# Reading an interface: a minibinder for a ribosomal protein methyltransferase

The target is 50S ribosomal protein L11 methyltransferase from Xanthomonadaceae, possibly a single domain of it: ERLGGGDVLDFGCGSGILALAALKLGAVYAVGVDNDPQALLASRENALRNRVAERLEVYLPAEAPVRRYPVVVANILASTLVALAERLAGYVAPGGRLALSGILRGEEEEVLRCYAVWLDVLGCEEEDGWIRIDGVRRC

The starting design is a 68-residue minibinder: MSRRRWRRFVEILSTAILYHPPPPSSDSVELVFVEPLPDGIKVRFERDGRVAVIVVDADGRLRRRRRR

The target site combines helical residues (Ile17, Leu18, Ala21, Ala22, Leu25, Asn46, Asn50), strand residues (Val71, Val73, Ala99, Glu127, Trp130, Arg132) and nearby loops. The binder approaches it with a helix, a long loop and strands. All structures and binding outcomes here come from computation, not experiment.

## Design 1: position 62

Serine in place of the binder's Leu62 is predicted to leave binding about the same. This loop leucine has no steady target contact, and serine only grazes the target's Glu127. The starting design remains the running best.

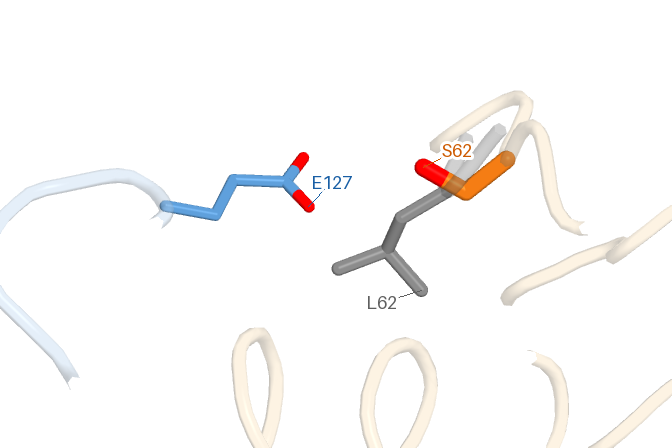
Serine in place of Leu62 near Glu127, with the old side chain gray, the new one orange and target residues blue. Each close-up shows one of several predicted models, with close polar atoms joined by dashes; only those that persist from model to model count as bonds in the text.

## Design 2: positions 13, 31 and 40

Tyrosine in place of both Leu13 and Leu31, with proline in place of Gly40, is predicted to diminish binding greatly. Leu13 rests against the target's Ala21, Leu31 meets its Arg49, and Gly40 makes no steady contact. The variant cannot be placed reliably, so crowding by tyrosine or loop strain from proline remain conjectures.

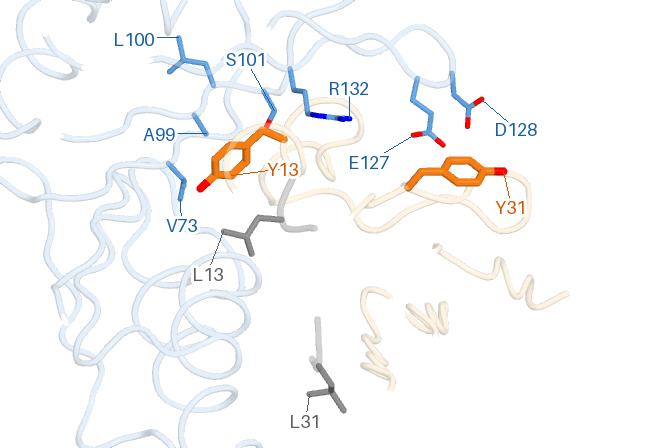
Tyrosines in place of Leu13 and Leu31, overlaid on the earlier pose, with target residues including Val73, Ala99 and Arg132.

## Design 3: position 22

With valine in place of Pro22, predicted binding hardly moves. Proline lies against the target's Asn75, Ile76, Leu77 and Gly102, while valine keeps no steady contact. Those contacts appear dispensable, but the substitution is not retained.

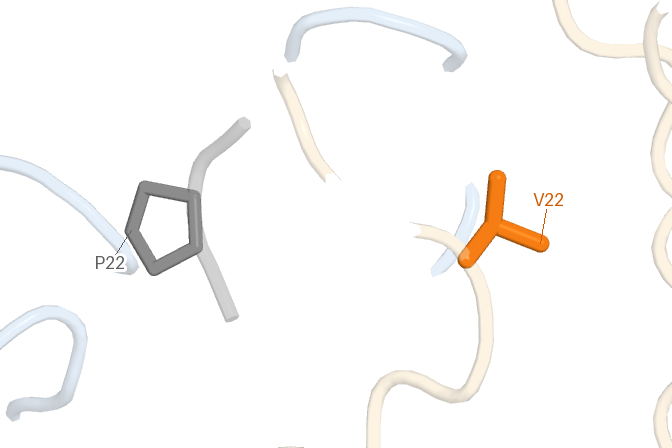
Valine in place of Pro22, with the old binder overlaid on the new pose and no target residue close enough to draw.

## Design 4: positions 10 and 30

Lysine in place of Val10 and histidine in place of Glu30 leave predicted binding level. Lysine keeps valine's contact with the target's Asp134 and adds a salt bridge, while histidine loses glutamate's hydrogen bonds to the target's Ser15 and Asn46. The effects may cancel, or both may be small. Neither substitution is kept.

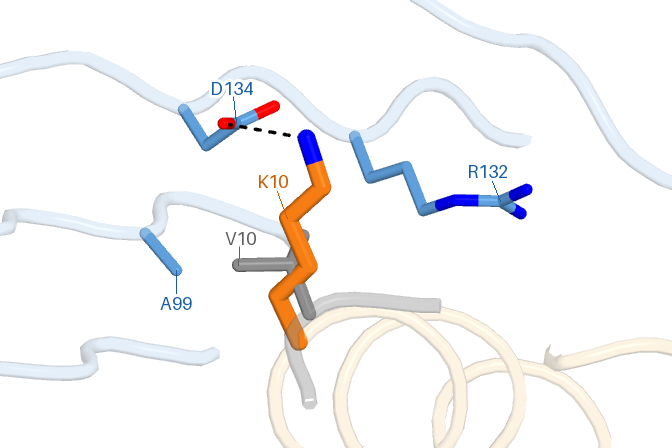
Lysine in place of Val10, with the target's Ala99, Arg132 and Asp134.

## Design 5: positions 10 and 43

Methionine in place of Val10, together with aspartate in place of Val43, is predicted to diminish binding sharply. No dependable pose emerges. Val43 normally covers the target's Ile17, and burying a carboxylate against hydrocarbon is costly. Aspartate is therefore the likelier cause, though it is not tested alone.

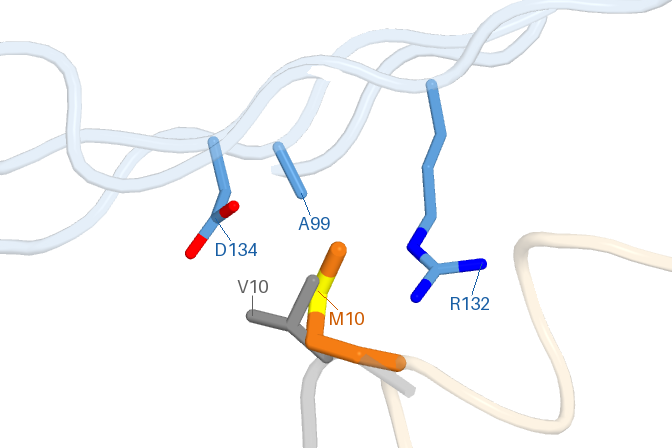
Methionine in place of Val10, with the target's Ala99, Arg132 and Asp134.

## Design 6: position 62

Isoleucine in place of Leu62 makes no appreciable difference to predicted binding. Like serine, it merely brushes the target's Glu127, suggesting a peripheral position. Leucine stays.

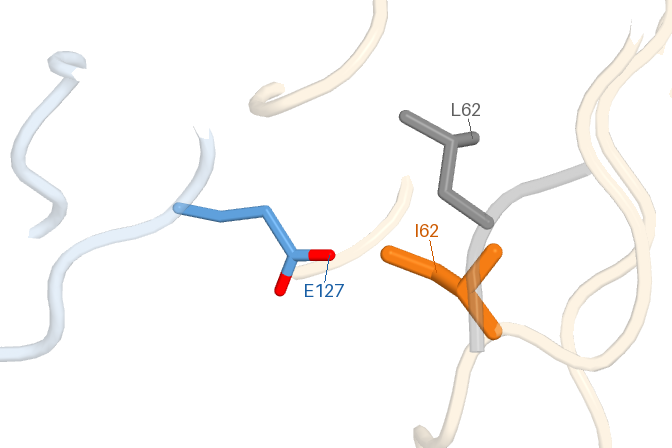
Isoleucine in place of Leu62, near the target's Glu127.

## Design 7: positions 45 and 62

Glutamate in place of both Phe45 and Leu62 is predicted to diminish binding severely, and the pose becomes uncertain. Phe45, like Val43, lies against the target's Ile17. Since position 62 tolerates other substitutions, suspicion falls on the charge at 45, which could disturb the interface or the binder's fold.

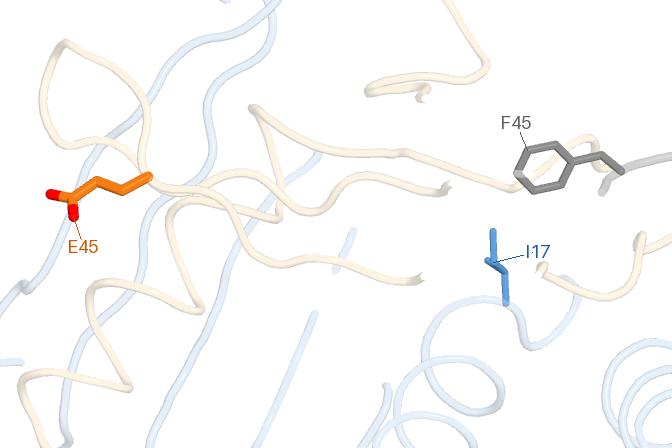
Glutamate in place of Phe45, overlaid on the earlier pose, with the target's Ile17.

## Design 8: positions 10, 14 and 30

Isoleucine in place of Val10, glycine in place of Ser14 and histidine in place of Glu30 leave predicted binding essentially unchanged. Isoleucine adds packing and a backbone hydrogen bond with the target's Arg132, while glycine gives up most of serine's contact there. Histidine again loses glutamate's hydrogen bonds. None is carried forward.

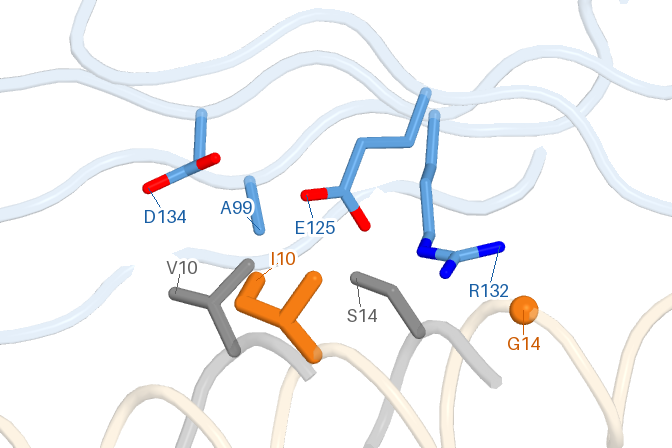
Isoleucine in place of Val10 and glycine in place of Ser14, with the target's Ala99, Glu125, Arg132 and Asp134.

## Design 9: position 18

Predicted binding holds steady with isoleucine in place of the binder's Leu18. Leucine touches the target's Glu127 and Trp130, and isoleucine retains only Trp130. Either hydrophobic shape seems adequate, and the starting design remains the running best.

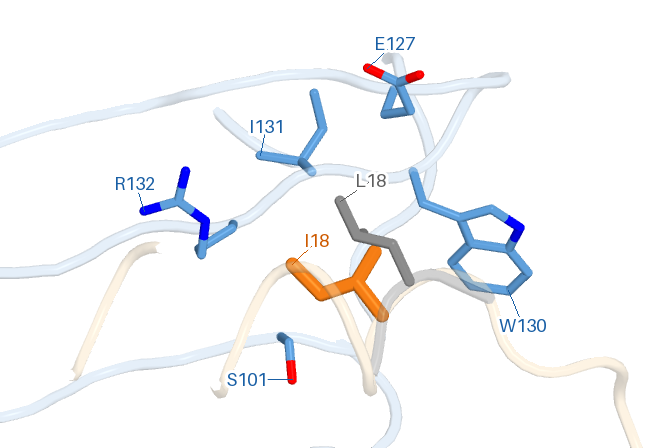
Isoleucine in place of Leu18, with target residues including Glu127, Trp130 and Arg132.

## Design 10: position 17

Methionine in place of the binder's Ile17 is predicted to boost binding. Isoleucine contacts the target's Leu18, Asn75 and Ser101. Methionine leaves Asn75 but adds Val73, Ala99 and Leu100, and the pose shifts. Its longer, flexible, unbranched side chain probably reaches further into this hydrophobic pocket. This becomes the running best.

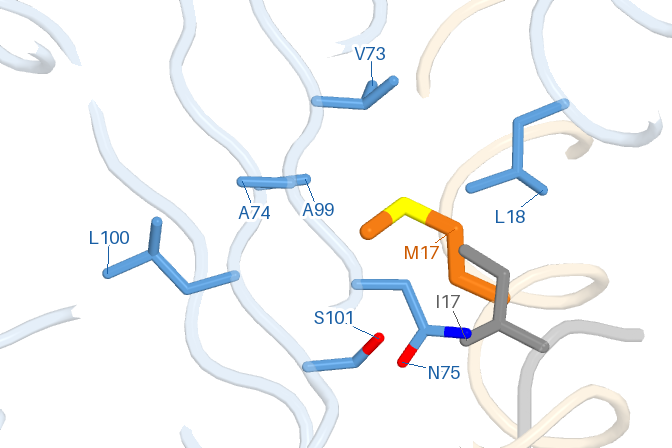
Methionine in place of Ile17, with target residues including Leu18, Val73, Ala99 and Leu100.

## Design 11: positions 21, 32 and 33

Tyrosine in place of Pro21, histidine in place of Val32 and glutamine in place of Phe33 are predicted to diminish binding greatly. On the target, tyrosine loses proline's contact with Trp130, and glutamine loses phenylalanine's with Arg49. Histidine keeps the backbone hydrogen bonds and gains a hydrogen bond to Ser15, but loses valine's packing against Leu20 and Asn46. The pose shifts. Lost nonpolar contact may be responsible, but no single substitution can be blamed.

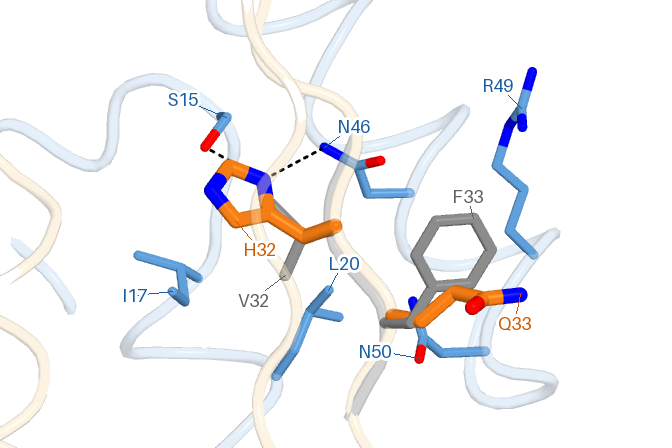
Histidine in place of Val32 and glutamine in place of Phe33, with target residues including Ile17, Leu20, Asn46 and Arg49.

## Design 12: positions 6 and 17

Arginine in place of Trp6, with leucine in place of Met17, is predicted to diminish binding. Arginine preserves tryptophan's contact with the target's Val71 and adds Arg97. Leucine reverts to the contacts isoleucine made, giving up the target's Val73, Ala99 and Leu100, which suggests that reach matters here. The Met17 design remains the running best.

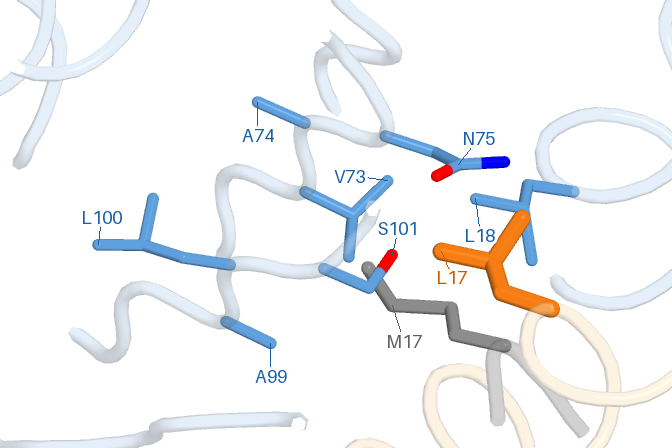
Leucine in place of Met17, with target residues including Leu18, Val73, Asn75 and Ala99.

## Design 13: positions 14 and 21

Aspartate in place of Ser14 and asparagine in place of Pro21 are together predicted to diminish binding. Aspartate turns serine's contact with the target's Arg132 into a salt bridge, but also sits near the negative Glu127. Asparagine still meets the target's Trp130 and hydrogen-bonds to Asn75, while the binder's neighbouring Pro22 loses contacts. Repulsion or a loosened loop may outweigh the new polar bonds.

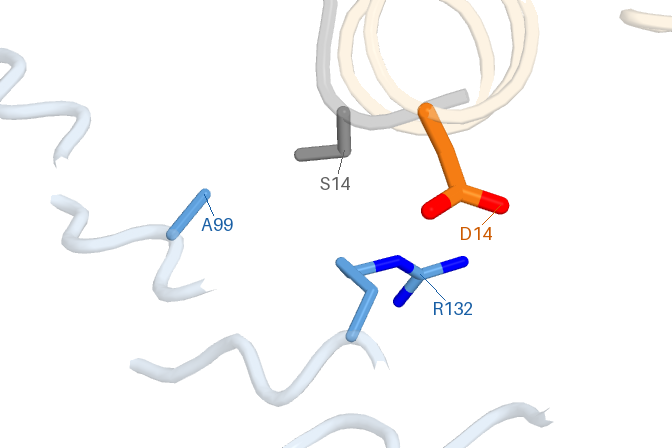
Aspartate in place of Ser14, with the target's Ala99 and Arg132.

## Design 14: positions 6 and 16

Arginine in place of Trp6, with isoleucine in place of Ala16, is predicted to boost binding greatly. Arginine touches the target's Val71, as tryptophan does. Alanine has no steady contact, whereas the larger isoleucine reaches the target's Leu18. That added hydrophobic packing is a plausible explanation, although neither substitution is tested alone. Both enter the new running best.

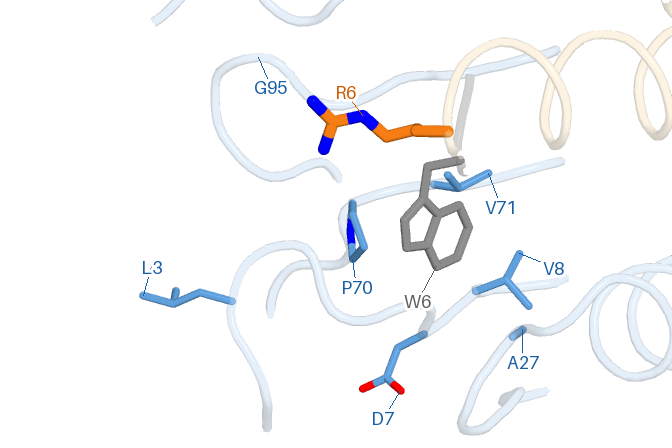
Arginine in place of Trp6, with target residues including Asp7, Pro70, Val71 and Gly95.

## Design 15: position 30

Proline in place of Glu30 is predicted to diminish binding. It keeps the backbone hydrogen bond to the target's Asn46 but loses the hydrogen bond to Ser15. Histidine loses both without evident penalty in designs 4 and 8, so contacts alone do not explain this. Proline's restricted backbone may suit the loop poorly, and glutamate stays.

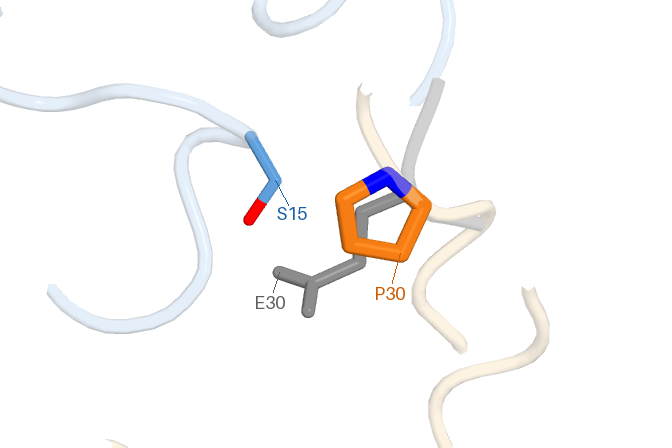
Proline in place of Glu30, beside the target's Ser15.

## Design 16: positions 13 and 16

With valine in place of Leu13 and lysine in place of Ile16, the substitutions are predicted to diminish binding steeply. Leucine spans the target's Ala21, Ala22 and Leu25, while the shorter valine reaches only Ala21. Lysine abandons isoleucine's contact with the target's Leu18, and the pose shifts. Both changes thin the helix's hydrophobic face, which probably explains the loss. Design 14 remains the running best.

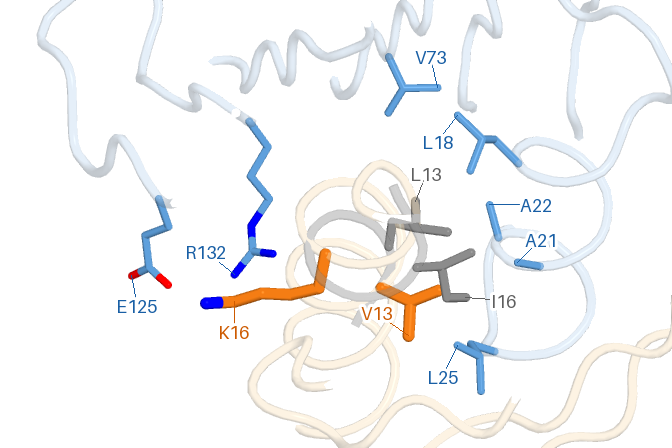
Valine in place of Leu13 and lysine in place of Ile16, with target residues including Leu18, Ala21, Ala22 and Leu25.

## Design 17: positions 9, 14 and 29

Isoleucine in place of Phe9, glycine in place of Ser14 and tyrosine in place of Val29 are predicted to boost binding. Isoleucine keeps the target's Ala22, Leu25 and Ala27 but loses Val8 and Val71, and glycine surrenders serine's hydrogen bonds to Arg132. Val29 has no steady contact, whereas tyrosine covers the target's Gly14, Ser15, Gln38, Ala39 and Ala42 and hydrogen-bonds to Asp36. This new patch is the likeliest source of the gain, though its effect is not isolated. All three are kept.

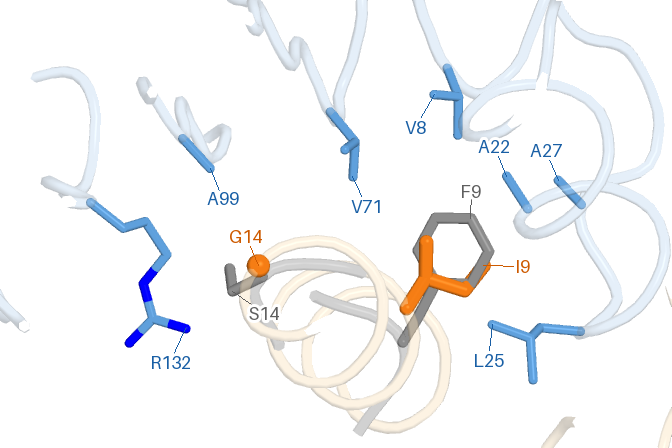
Isoleucine in place of Phe9 and glycine in place of Ser14, with target residues including Ala22, Leu25, Val71 and Arg132.

## What this target wants from a binder

Design 17 is the overall best, with a confidently modelled interface and far better predicted binding than the start. It carries Arg6, Ile9, Gly14, Ile16, Met17 and Tyr29.

Final sequence: MSRRRRRRIVEILGTIMLYHPPPPSSDSYELVFVEPLPDGIKVRFERDGRVAVIVVDADGRLRRRRRR

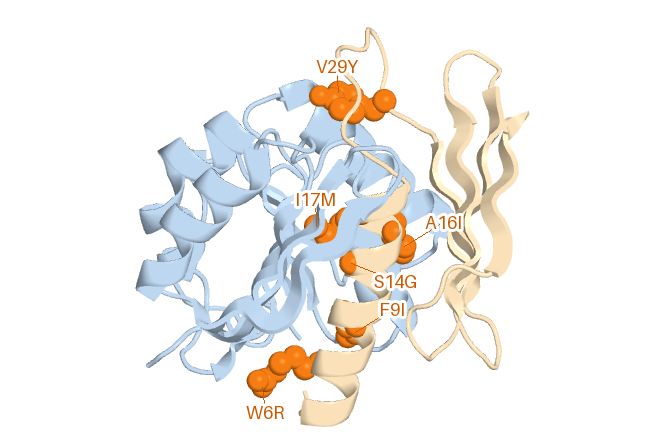
The final complex, with the target pale blue, the binder pale orange and side chains that differ from the start as orange spheres.

The predictions favor a hydrophobic face on the binder's helix. Leucine at 13 and isoleucine at 16 cover the target's Leu18, with positions 9 and 13 meeting its Ala22. The clearest single preference is methionine at 17, which reaches the target's Val73, Ala99 and Leu100.

On the binder's strands, the predictions favor nonpolar Val32, Val43 and Phe45 around the target's Ile17, with backbone hydrogen bonds to its Asn46 and Asn50. Tyrosine at binder position 29 appears useful for extending the interface toward the target's Asp36. Binder positions 10, 18, 22 and 62 tolerate some variation.

The predictions argue against proline at binder position 30 and, from combined substitutions only, against charges at 16, 43 or 45, valine or tyrosine at 13, and replacing Pro21. An added salt bridge does not guarantee better predicted binding, whereas every improved design brings new packing against the target.